Minibinder design against the PTS mannose-specific EIIAB component

The starting design is a 63-residue minibinder that lays two helices against its target, the mannose-specific EIIAB component of the PTS system.

Target sequence (possibly a single domain of the protein): MNIVLARIDDRLIHGQVVTTWAKETKCERIIVCNDEISRDTIRKTLLTQVAPPGITASVVDIDKTIRVYNNPKYAETRALLLFTNPTDVLRLVEGGVGIKSVNIGGMSFKEGKRQITKVVSVNEQDVKAFQELHNRGVELEIRKVTSDSKVDLMSVLNGGH

Starting binder: NREMIRQEIAFLEKYLRLVEKALKKYEEKYRKKKTKKLKAQVEEAEGYERETKAEIARLRAML

Backbone model:
Amino acid sequence: MNIVLARIDDRLIHGQVVTTWAKETKCERIIVCNDEISRDTIRKTLLTQVAPPGITASVVDIDKTIRVYNNPKYAETRALLLFTNPTDVLRLVEGGVGIKSVNIGGMSFKEGKRQITKVVSVNEQDVKAFQELHNRGVELEIRKVTSDSKVDLMSVLNGGH
Amino acid sequence: NREMIRQEIAFLEKYLRLVEKALKKYEEKYRKKKTKKLKAQVEEAEGYERETKAEIARLRAML
């Protein structure tokens, strides 16, 4: 699997993914990597049906994503990986998936999270996962759209109360 | 560019129809078995519906 983008965006497949990131990366596939959503047939059907012409969308659990990454059948497949959280990214990296950079496009505020930017909110588990990804040499950069300048996630992670 | 705005609106209208279909299915399941998980899924889908409608309205106002 040729990972052209690894993006955290808890809204998953929406206009920004289709109109900017998918076009910019020229991906063939969008893979939503999530255990819970992979077991939700309603949510899977929604996410697979919103793919634009020429792009296949799928929802795959984390363990299966690792297996697909290592499958020679998909070695040349240009894939955009979508995640709702950094813990699942770390699970792929711990499983030997070659992710060198993660784009943080959006992590919605909800109870139990603190806002660190206008588009990123984190809980304690998110912070631990981001720290471990950073310690493994993974670039962590915040951009909502392709034309944004990168913001280093680690530089803002301890902000916001 | 007006053409890019129209393309975004067309995508969001397709997405909205799919969200509304998903919302109806979650509501049917919730009516049959009132679990906290299904209630949360209904509320999440309602949130997606509201956000999508608001974004379509915003983009239409730019035309």

Helix 1 of the binder makes most of the contacts. Its F11 rests on target H14, G15 and V18, while its Y15, L18, V19 and Y26 line a helical stretch of the target that includes I42, L46, Q49 and V50. From helix 2, binder Y48 leans on target R43.

Every structure here, and every gain, loss or tie, is estimated by computation and has not been measured. Each mutant is made from the best design so far, called the template, and compared with it.

Mutant 1. Here is how L to I at position 18 fares: it is predicted to bind the target worse. On binder helix 1, leucine spans target Q49 and V50, whereas isoleucine reaches only Q49. Binder F11 also loses target H14 and G15. The two side chains are equally large, so shape is the likely cause, with isoleucine branching too near the backbone to cover the same surface.

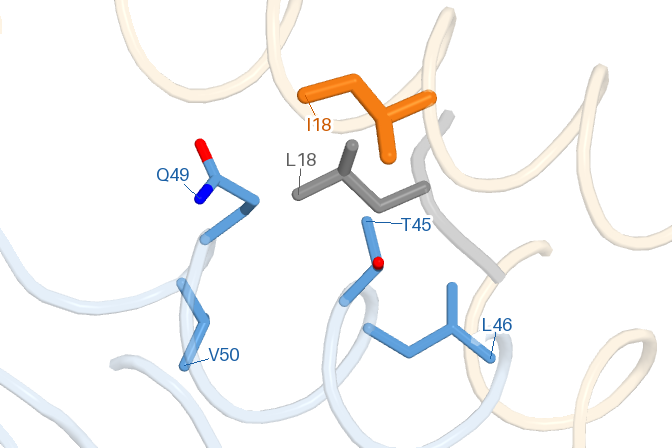
L to I at position 18 near target T45, L46, Q49 and V50, with the old side chain in gray, the new one in orange and target residues in blue. Throughout, dashed lines are the polar contacts of just the one model drawn; the text counts only contacts that most of the models share.

Mutant 2. If the binder is mutated from E to R at position 51, it is expected to bind far less strongly. The glutamate, on helix 2, has no lasting contact with the target, yet with arginine there the binder cannot be placed reliably. The charge reversal may be responsible, but there are no contacts to show how.

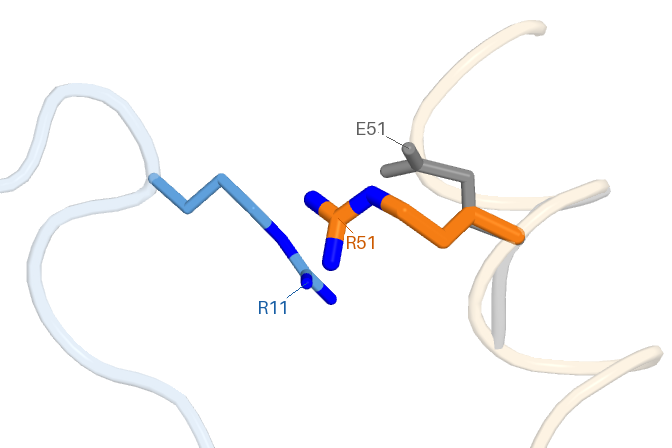
E to R at position 51, with the mutant laid onto the template's pose and target R11 drawn.

Mutant 3. Modelling E to L at position 8 suggests poorer binding. The glutamate on helix 1 only grazes target G15 and Q16, and leucine makes no stable contact. The binder shifts, so that its Y15 gains a hydrogen bond to the target L46 backbone and contact with Q49, and its A22 meets L46. In exchange, binder F11 leaves target H14 and G15, and binder Y48 leaves R43. The glutamate may be helping to hold the pose.

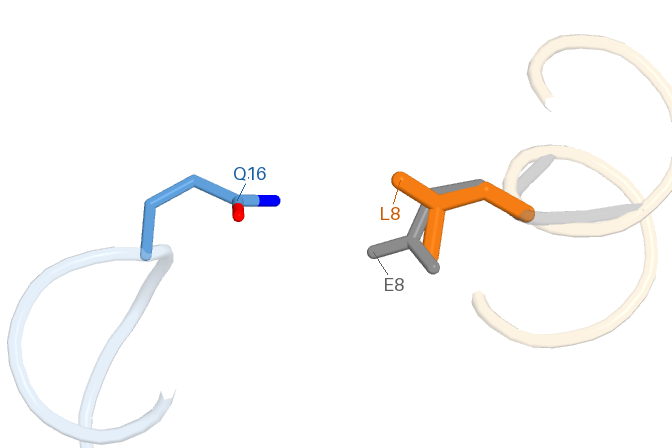
E to L at position 8 near target Q16, with the old binder laid onto the new pose.

Mutant 4. With A to I at position 45, the prediction is much better binding. Alanine on helix 2 makes no steady contact, while isoleucine reaches target I42. The longer side chain probably fills empty space beside this hydrophobic residue, and the gain comes even though binder Y15 loses target L46. This mutant becomes the template.

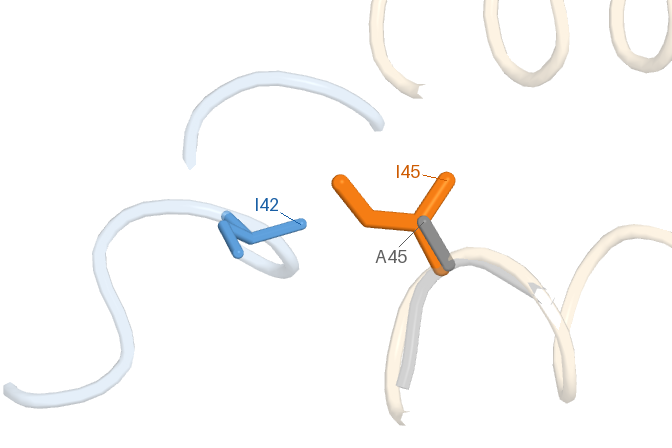
A to I at position 45 beside target I42, with the old binder laid onto the new pose.

Mutant 5. Given I to Q at position 45, the binder is predicted to bind about as strongly. Glutamine gives up target I42 and only brushes R43 and L46. As the pose shifts, binder K14 hydrogen bonds to the target Q49 backbone, binder Y26 hydrogen bonds to D40, and binder K25 meets I42. Binder Q7, V19 and Q41 lose their contacts with target Q16, L46 and I42, respectively. These exchanges seem to balance, so position 45 need not be hydrophobic. The template keeps isoleucine.

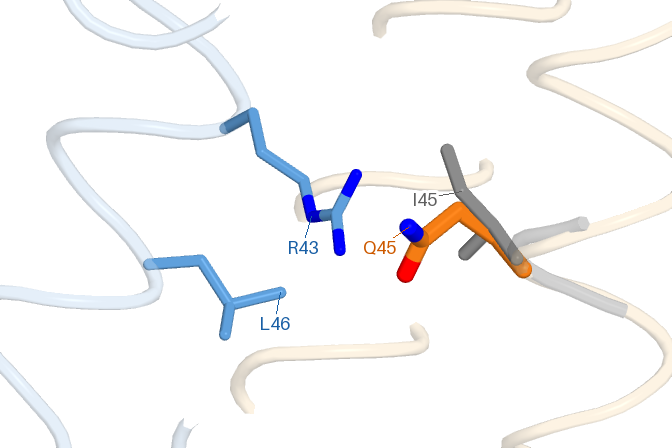
I to Q at position 45 near target R43 and L46, with the old binder laid onto the new pose.

Mutant 6. Modelling F to Y at position 11 suggests much poorer binding. In the template, this helix 1 phenylalanine sits against target G15 and V50. Tyrosine keeps both, adds I13 and H14, and hydrogen bonds to the backbones of I13 and V50. Those gains do not explain the drop. Possibly the hydroxyl crowds the site, or costs more to pull from water than its bonds repay.

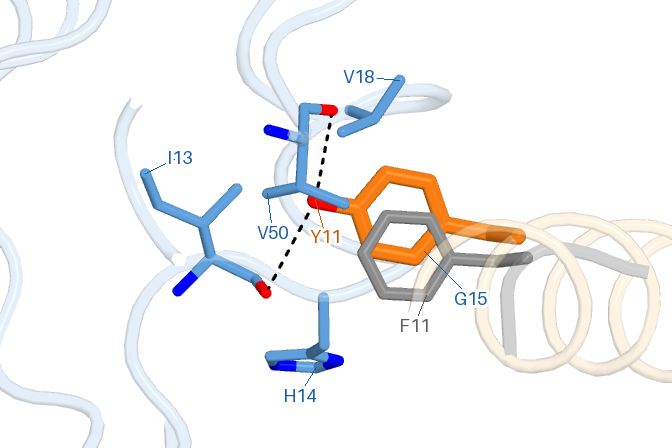
F to Y at position 11 among target I13, H14, G15, V18 and V50.

Mutant 7. For E to Q at position 8, the computed result is far worse binding. In the current template, the glutamate lies against target G15 and hydrogen bonds to the backbones of G15 and Q16. Glutamine holds no contact, and the binder adopts a different pose. A carboxylate is a strong acceptor for backbone NH groups, which could explain why neither a neutral amide nor leucine replaces it.

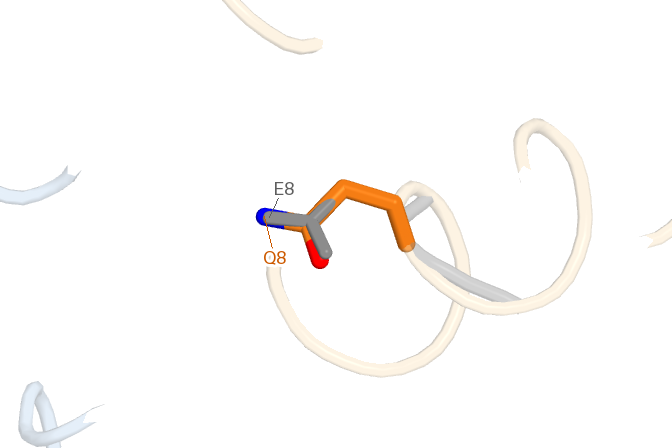
E to Q at position 8, with the old binder laid onto the new pose and no target residue near enough to draw.

Mutant 8. If Y is changed to R at position 48, the binder is expected to bind much less strongly. The tyrosine on helix 2 lies across target R43 and L46. Arginine still touches R43 and forms a salt bridge with D40, but it loses L46 and brings its positive charge close to that of R43. Repulsion and lost packing probably outweigh the bridge, even with binder Y15 regaining target L46.

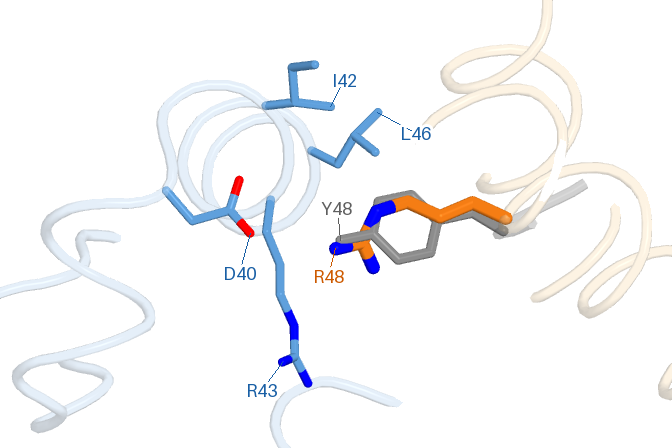
Y to R at position 48 near target D40, I42, R43 and L46.

Mutant 9. Modelling E to Q at position 44 suggests better binding. The glutamate on helix 2 puts a negative charge next to target D40. Glutamine hydrogen bonds to D40 and nestles against I42, apparently turning repulsion into attraction with little change in size. Binder F11, Y15 and Y48 pick up target V18, L46 and I42, respectively, while binder Q7 loses Q16. This mutation joins I45 in the template.

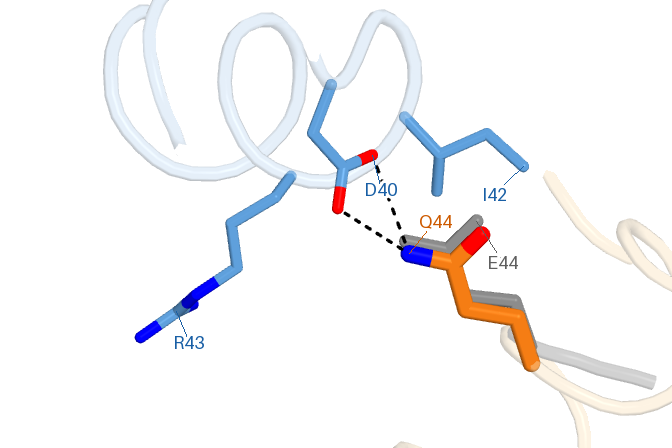
E to Q at position 44 near target D40, I42 and R43.

Mutant 10. With E to Q at position 20, predicted binding is about the same. Neither side chain has a steady target contact from this spot on helix 1, which probably explains why removing the charge matters so little. The template keeps glutamate.

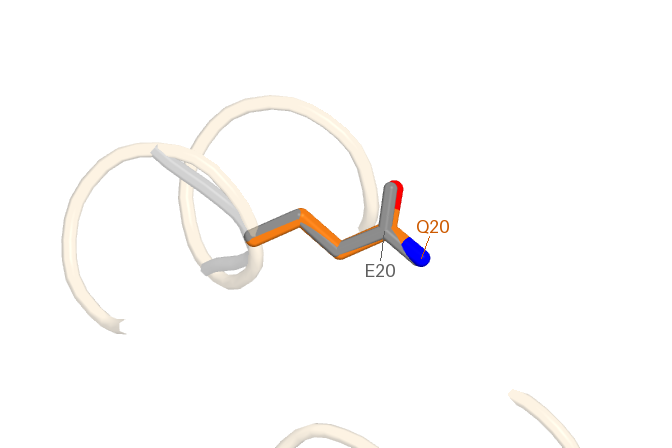
E to Q at position 20, with no target residue near enough to draw.

Mutant 11. Given Q to N at position 41, the binder is expected to bind about as strongly. Both amides touch target I42 from helix 2, so the shorter one seems to suffice. Binder F11 loses target V18 and binder Y48 loses I42 without evident cost. The template keeps glutamine.

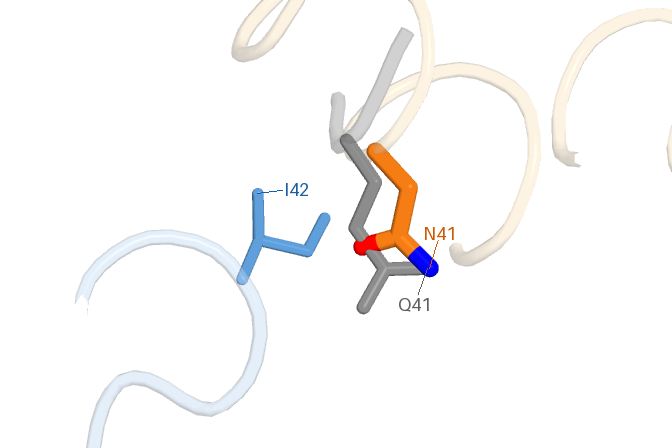
Q to N at position 41 beside target I42.

Mutant 12. Modelling A to L at position 22 suggests better binding. Alanine on helix 1 hardly reaches target L46, whereas leucine settles against both T45 and L46. The gain likely comes from extending the binder's hydrophobic stripe over more of the target helix. The template now carries L22, Q44 and I45.

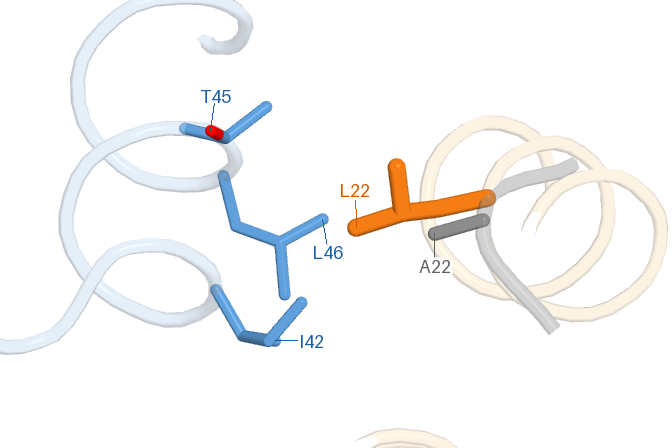
A to L at position 22 near target I42, T45 and L46.

Mutant 13. For Q to K at position 44, the prediction is worse binding. Lysine trades the hydrogen bond with target D40 for a salt bridge and loses the contact with I42. That packing may be worth more than the charge pair, particularly with the positive target R43 in the neighborhood.

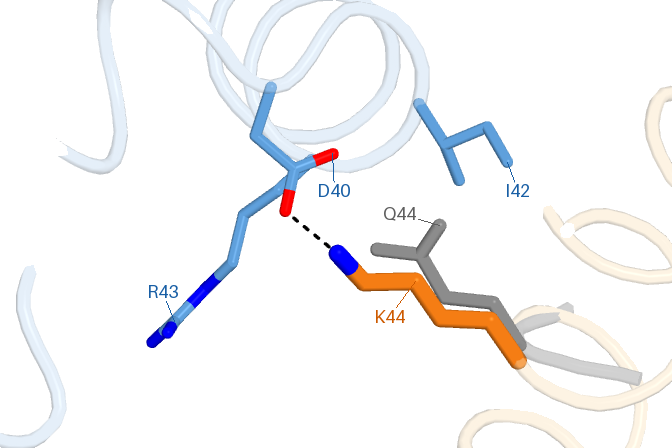
Q to K at position 44 near target D40, I42 and R43.

Mutant 14. If position 44 goes from Q to Y, the binder is predicted to bind less strongly. Tyrosine keeps both the hydrogen bond to target D40 and the contact with I42, and it also lies against D40. Binder Y48 loses I42, but that did no harm in mutant 11, so the contacts leave the result unexplained. The ring may be too bulky for this spot.

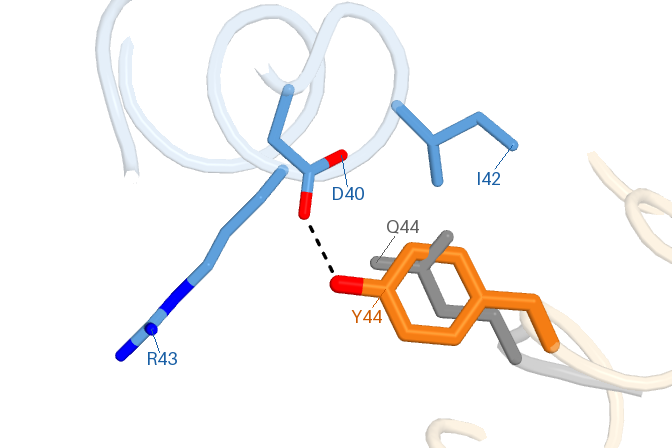
Q to Y at position 44 near target D40, I42 and R43.

Mutant 15. Modelling Y to I at position 26 suggests essentially unchanged binding. The tyrosine on helix 1 rests on target I42, which isoleucine only skims, and binder L22 loses target T45. Since binder Q41, Q44, I45 and Y48 also surround I42, the ring may be dispensable. The template keeps tyrosine.

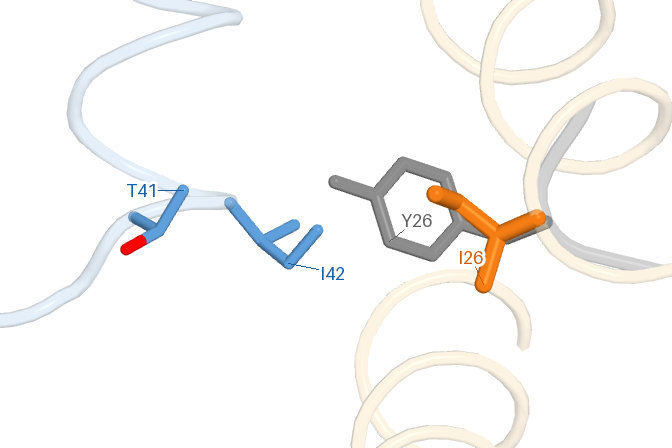
Y to I at position 26 near target T41 and I42.

Mutant 16. With M to N at position 4, computed binding is about the same. Methionine, near the start of helix 1, grazes target Q16 and V145, and asparagine grazes only Q16. Binder Y15 gains a hydrogen bond to target R43, with no clear benefit. Position 4 appears peripheral, and the template keeps methionine.

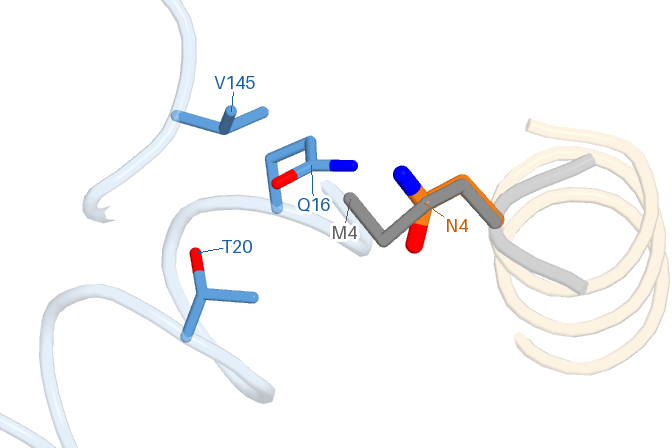
M to N at position 4 near target Q16, T20 and V145.

Mutant 17. Given F to T at position 11, the binder is expected to bind less strongly. Phenylalanine now covers target I13, H14, G15, V18 and V50, while threonine only just reaches G15. Taken with the tyrosine mutant, this points to a site that suits a large side chain without a polar tip.

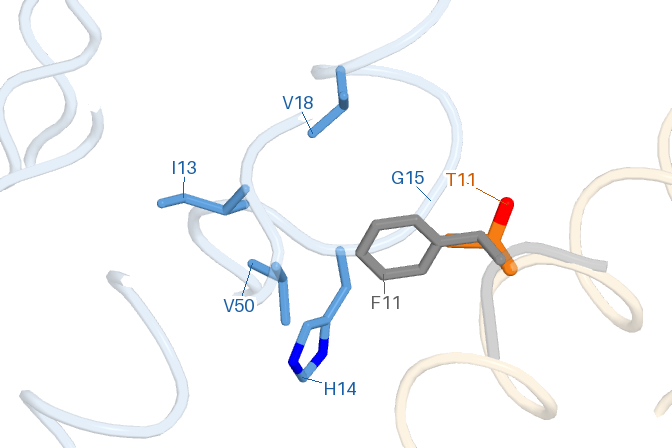
F to T at position 11 among target I13, H14, G15, V18 and V50.

The best design carries A to I at position 45, E to Q at position 44 and A to L at position 22. It is predicted to bind far better than the starting design, and its interface is modelled with confidence.

Final binder: NREMIRQEIAFLEKYLRLVEKLLKKYEEKYRKKKTKKLKAQVEQIEGYERETKAEIARLRAML

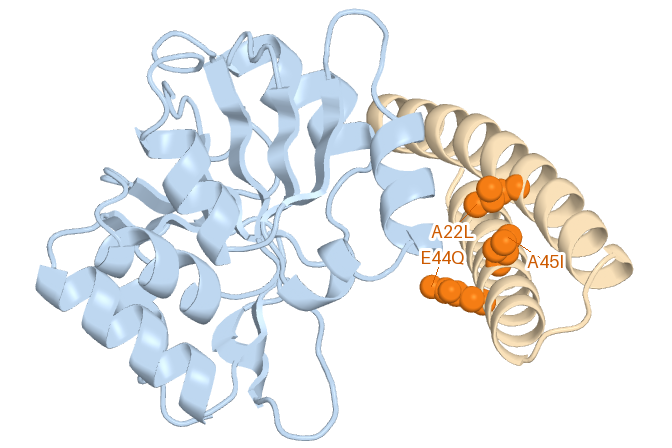
The whole final complex, with the target in pale blue, the binder in pale orange and the side chains that differ from the start as orange spheres.

On binder helix 1, the predictions favor a glutamate at position 8 to meet the target backbone at G15, and a phenylalanine at 11 to cover the patch formed by target I13, H14, G15, V18 and V50. They also favor leucines at 18 and 22 along target T45, L46, Q49 and V50. Binder Y15 and V19 complete this hydrophobic stripe, though neither is mutated here.

On helix 2, they favor glutamine at 44, where it can hydrogen bond to target D40 while touching I42. Position 45 does better with something longer than alanine, and isoleucine and glutamine perform similarly. Tyrosine at 48 covers target I42 and L46. Binder positions 4, 20, 26 and 41 each tolerate the one mutation tried.

The changes predicted to weaken binding are removing the carboxylate at 8, shrinking F11 or adding a hydroxyl to it, isoleucine at 18, a charge or an aromatic ring at 44, and arginine at 48 or 51. Salt bridges to target D40 are not worth pursuing at the expense of packing, as both mutants that form one are predicted to bind worse.